Student: The target is a DinB family protein from an unclassified Shewanella.

Target sequence: MLTHYISTIDQGVAFLARLKEHEYCQLADGIPSSIGSHTRHILDHFISLQTSLDTGVVDYEVRQRGALLETSLTEALSQFAEVRRWILGLNAMTITKIVRVNADIGIHESHIIQVDSTLSRELMFACSHAIHHYSTLKTIYQLMGGVTSAEFGLAPSTASFNRNQCAH

Starting binder: SADGLEAYVELVEYLAKNDPEAALAAGRRMLKRLEEEDDDGDGDEDDRELRPKLRARLKKLVKKLEREVRRRRRRQ

Every structure and binding verdict here comes from computation rather than experiment.

What happens in the first step, with binder mutations D3Q, A7Y, A22H and M30T?

Tutor: The model finds this variant far less likely to bind, so the starting design remains the incumbent. Binder Ala7 originally nestles against target Ala81, Glu82 and Arg85, and binder Asp3 makes a backbone hydrogen bond to that arginine. Tyrosine may be too bulky there, but the variant cannot be placed reliably, so the cause is uncertain.

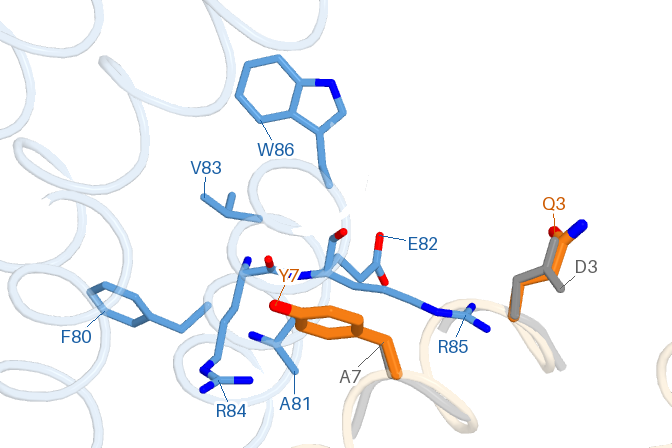
A7Y and D3Q overlaid on the earlier pose near target Ala81, Glu82 and Arg85, with old side chains gray, new ones orange and target residues blue. Here and below, any dashes link polar atoms that lie close in one sampled model; only those that persist from model to model count as bonds in the text.

Student: What about Y14A and R29L?

Tutor: By the model, the pair is more likely to bind, and both mutations carry forward. On binder helix 2, Leu29 gives up arginine's hydrogen bonds and salt bridge, resting against target Glu21 and Leu73. On helix 1, Ala14 loses tyrosine's hydrogen bond to target Asp10. Meanwhile, binder Ala22, Ala25 and Met30 gain contacts, so the smaller side chains may let helix 2 settle closer.

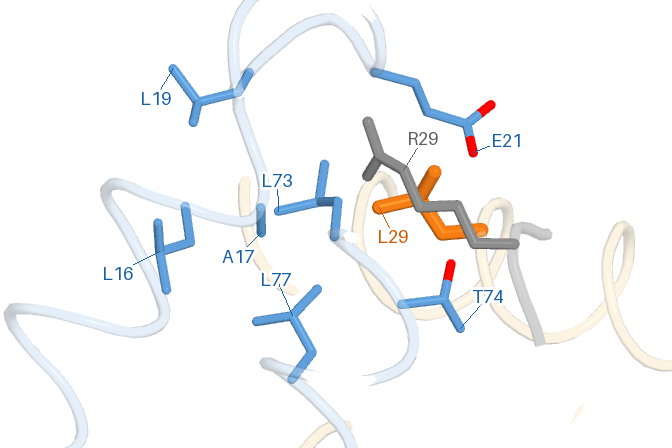
R29L beside target Glu21 and Leu73.

Student: And D3M with E10D?

Tutor: Predicted binding is about as likely, and the incumbent stays. Binder Met3 loses the backbone hydrogen bond to target Arg85, while binder Asp10 preserves the salt bridge to it. A shorter acid apparently still reaches.

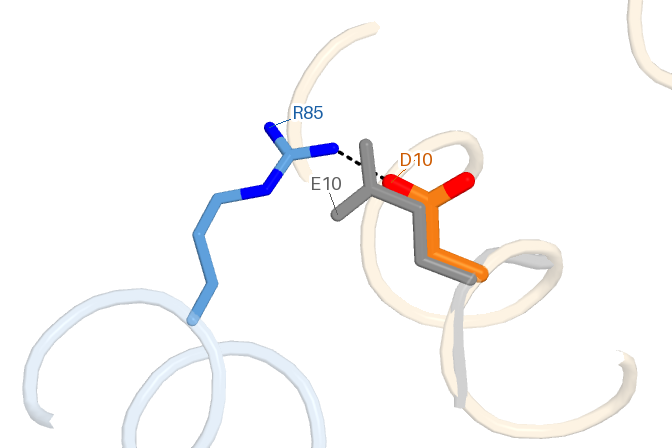
E10D beside target Arg85.

Student: How do A22G and R33H fare?

Tutor: The model sees little difference, so neither is kept. Binder His33 still touches target Thr74 but loses the salt bridge to target Glu75. Binder Gly22 gives up contact with target Ala14, which binder Leu15 picks up, and binder Glu21 pairs with target Arg18. Gains and losses may cancel.

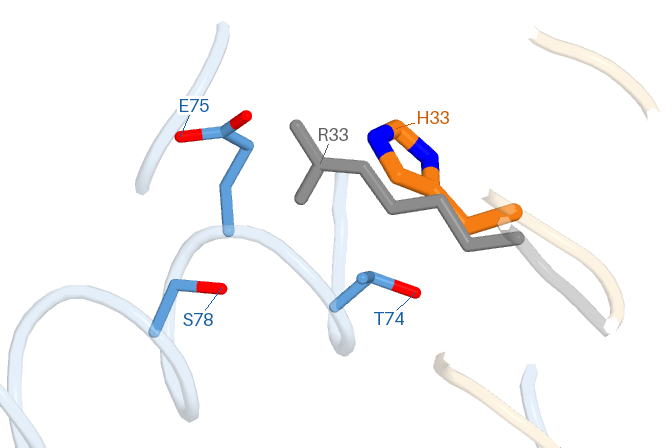
R33H near target Thr74, Glu75 and Ser78.

Student: What comes of E10W, E21I, A25V and R33K?

Tutor: Binding becomes less likely in the model, and the incumbent holds. Binder Trp10 lies against target Arg85 without the former salt bridge, and binder Ala22 and Met30 lose their packing. Binder Ile21 gains contact with target Arg18, while Val25 and Lys33 keep their predecessors' partners. No single mutation can be blamed.

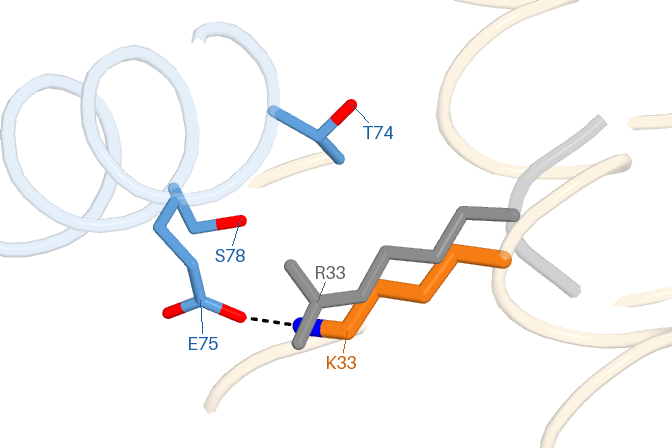
R33K near target Thr74, Glu75 and Ser78.

Student: The next step has A22G, A25N, L50R and P52A. What happens?

Tutor: This design is more likely to bind, by the model, and becomes the incumbent with all four. Where binder Ala25 simply touched target Ala17, Asn25 hydrogen-bonds to the backbone of target Ala17 and Leu19. With Gly22, binder Leu15 again meets target Ala14, and binder Glu21 pairs with target Arg18. Positions 50 and 52, on binder helix 3, have no lasting contact. Since Gly22 appeared earlier in a neutral step, the asparagine's amide is a plausible contributor, though it is not isolated.

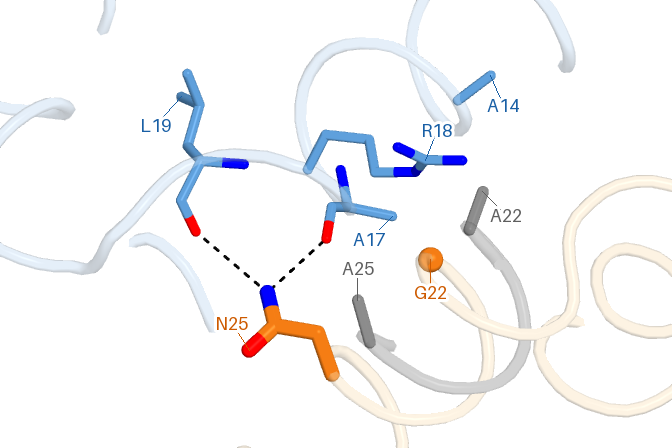
A25N and A22G beside target Ala17, Arg18 and Leu19.

Student: What about E6W and L11F?

Tutor: They leave the binder less likely to bind, according to the model, and are dropped. Binder Trp6 still touches target Arg85 but cannot form glutamate's salt bridge. Binder Phe11 adds target Leu77 to leucine's contacts, yet binder Ala7 loses target Ala81 and Glu82. Lost charge or crowding along helix 1 could be responsible.

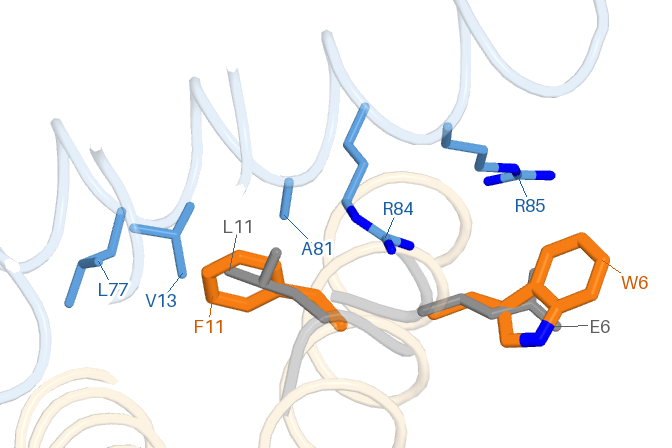
L11F and E6W near target Val13, Leu77, Ala81 and Arg85.

Student: And A7I with L29A?

Tutor: The prediction is that binding is less likely, so the incumbent stands. Binder Ile7 keeps alanine's partners, but its neighbors Asp3 and Glu6 lose their hold on target Arg85, perhaps displaced by the branched side chain. Binder Ala29 also seems too short to replace leucine against target Glu21 and Leu73.

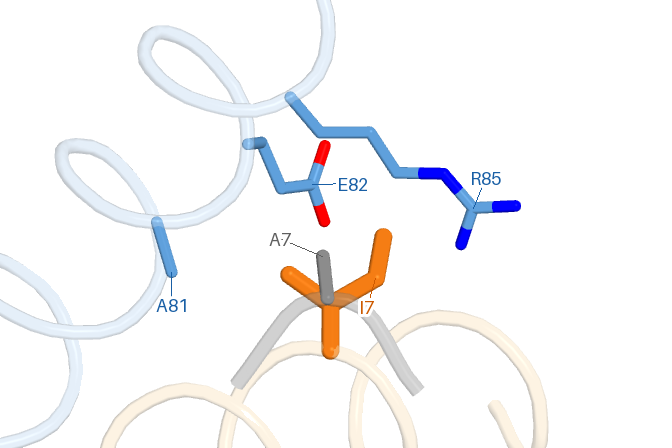
A7I beside target Ala81, Glu82 and Arg85.

Student: What do G4H and L15V do?

Tutor: They leave the modelled chance of binding roughly unchanged and are not adopted. Binder His4 reaches target Glu82, which glycine hardly met, while binder Val15 loses leucine's contact with target Ala14. Either these contacts matter little or they offset each other.

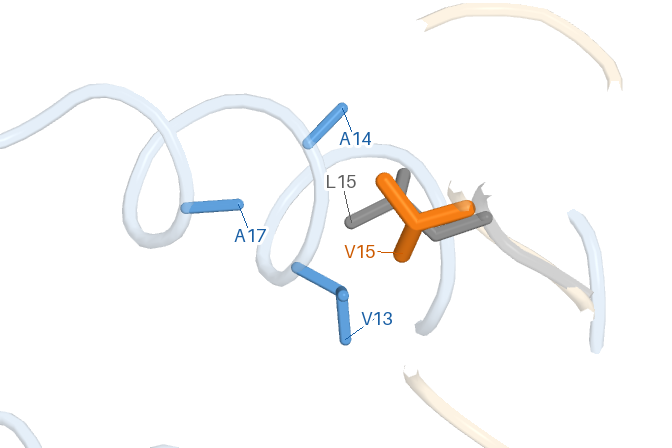
L15V near target Val13, Ala14 and Ala17.

Student: How about E10Q and A14W?

Tutor: The variant is about as likely to bind, by the model, and the incumbent remains. Binder Gln10 forfeits the salt bridge to target Arg85, while binder Trp14 covers target Asp10 and Arg84, as the original tyrosine did. Restoring an aromatic ring there brings no net benefit in this pairing.

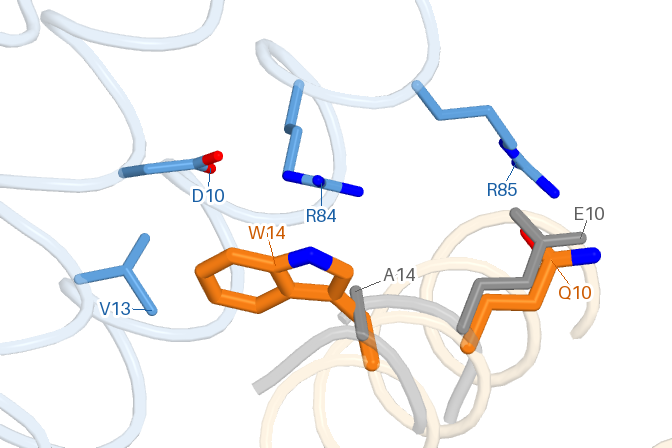
A14W and E10Q near target Asp10, Arg84 and Arg85.

Student: What follows from L11T, L15I, L29V and M30Q?

Tutor: Binding is predicted to be far less likely, and all four are discarded. Binder Thr11 loses target Ala81, binder Ile15 shifts from target Ala14 to Val13, and binder Val29 trades target Glu21 and Leu73 for Thr74. Binder position 30 stays peripheral. Three leucines become beta-branched residues, which generally suit helices less well and may fit this surface poorly together.

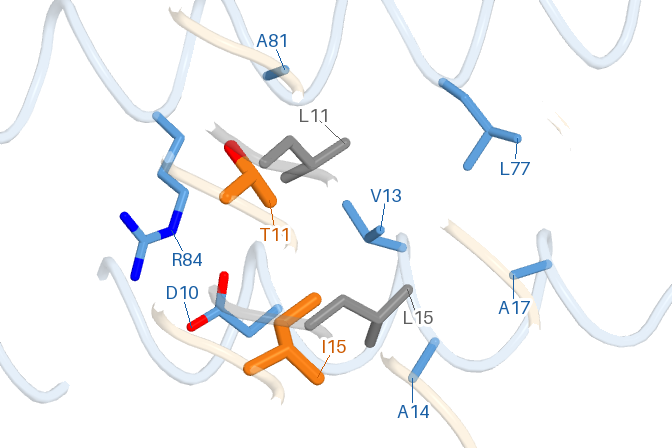
L11T and L15I near target Val13, Ala14, Ala81 and Arg84.

Student: And Y8N with A26L?

Tutor: The model judges this pair less likely to bind, so it is set aside. Binder Tyr8 spans target Leu77 and Ser78, whereas Asn8 keeps only the serine, adding a hydrogen bond. Binder Leu26 now reaches target Leu77, but binder Asn25 loses its bond to target Leu19 and binder Leu29 leaves target Leu73. The new contacts apparently fail to compensate.

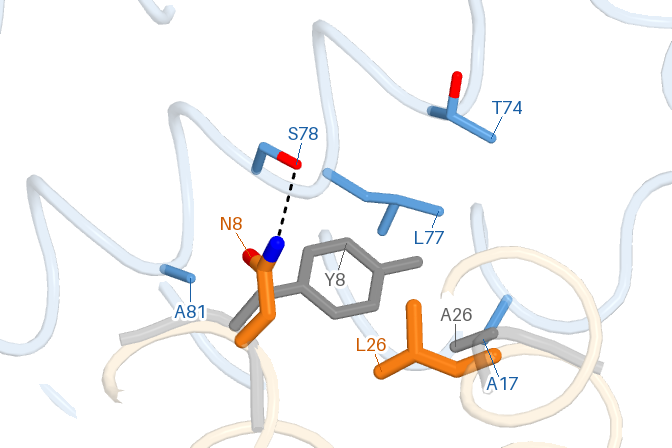
Y8N and A26L beside target Leu77 and Ser78.

Student: What about A7Y, L11E, L15F and M30F?

Tutor: This one is far less likely to bind in the model, and the incumbent is retained. No dependable arrangement of the complex emerges, so there are no new contacts to interpret. Binder Glu11 would put a charge where leucine meets nonpolar target Val13 and Ala81, and tyrosine again replaces the snug binder Ala7. Either could disrupt the fit.

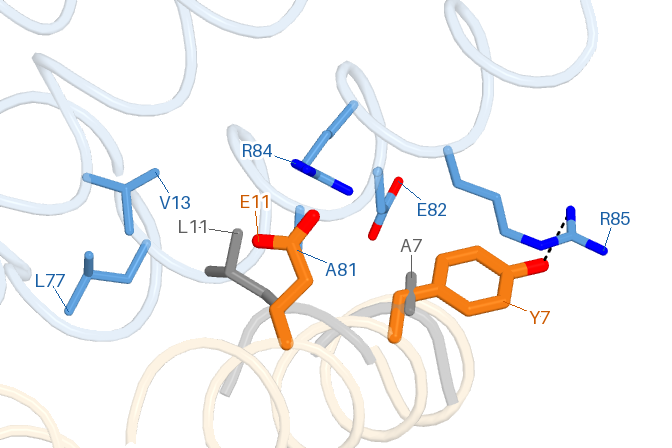
A7Y and L11E with target Val13, Ala81, Glu82 and Arg85.

Student: How do R33K and R74A compare?

Tutor: The predicted likelihood of binding hardly moves, and neither carries forward. Binder Lys33 reproduces arginine's contact with target Thr74 and salt bridge to target Glu75, suggesting that either positive side chain serves. Binder position 74 makes no sustained contact before or after.

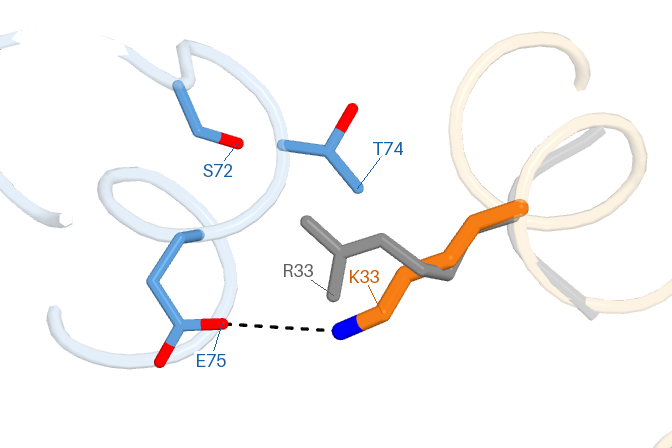
R33K beside target Thr74 and Glu75.

Student: What happens with A7W, E10D, E21Q and G22E?

Tutor: By the model, binding is far less likely, so the incumbent stays. Binder Trp7 keeps alanine's partners, but binder Asp3, Glu6 and Asp10 all lose their polar links to target Arg85. Binder Glu22 takes over the salt bridge to target Arg18 from position 21. Because E10D kept its bridge in an earlier step, tryptophan's bulk is the stronger suspect.

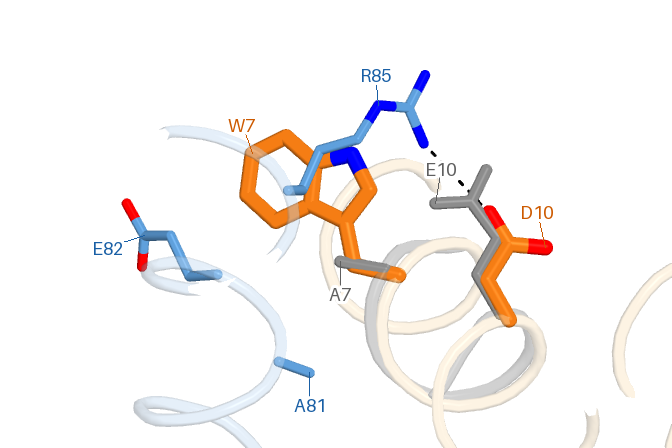
A7W and E10D near target Ala81, Glu82 and Arg85.

Student: And L11M, R33K, R48Q and A52K?

Tutor: The model rates this about as likely to bind as the incumbent, which keeps its place. Binder Met11 retains target Val13 and Ala81 and adds Leu77, so a flexible hydrophobic chain seems acceptable. Binder Lys33 again preserves its salt bridge, and the helix 3 mutations make no steady contact.

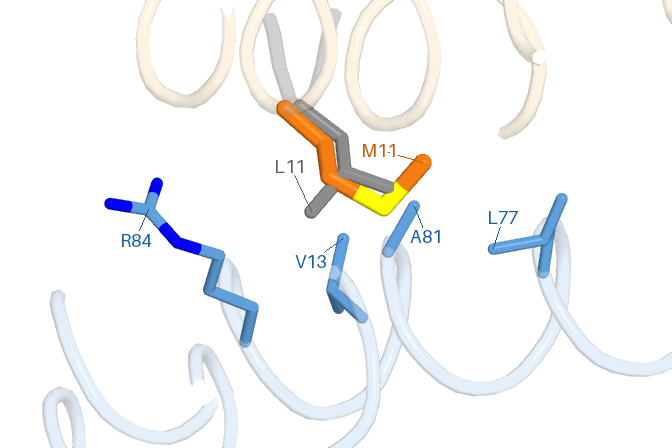
L11M near target Val13, Leu77 and Ala81.

Student: Which design is best overall?

Tutor: The incumbent from step six, carrying Y14A, A22G, A25N, R29L, L50R and P52A. The model finds it far more likely to bind than the starting design and is confident in its interface.

Final binder: SADGLEAYVELVEALAKNDPEGALNAGRLMLKRLEEEDDDGDGDEDDRERRAKLRARLKKLVKKLEREVRRRRRRQ

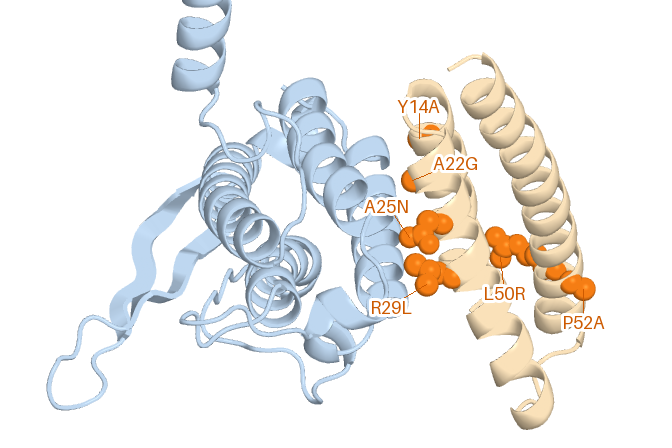
The whole final complex, with the target pale blue, the binder pale orange and side chains that differ from the start as orange spheres.

Student: What does this target want from a binder?

Tutor: On binder helix 1, the predictions favor a small Ala7 against target Ala81, Glu82 and Arg85, with binder Asp3, Glu6 and Glu10 engaging that arginine, though the charge at 10 seems negotiable. They also favor Tyr8 across target Leu77 and Ser78, and leucine or methionine at 11 against target Val13 and Ala81.

On helix 2, they favor Glu21 opposite target Arg18, a small residue at 22, Asn25 bonding to the target backbone, and Leu29 against target Glu21 and Leu73. Arginine or lysine at 33 pairs with target Glu75, although histidine also appears tolerated.

They disfavor bulk at binder position 7, polar or aromatic replacements at 11, and shorter side chains at 8 or 29. Because the mutations always come in groups, each of these preferences remains an inference.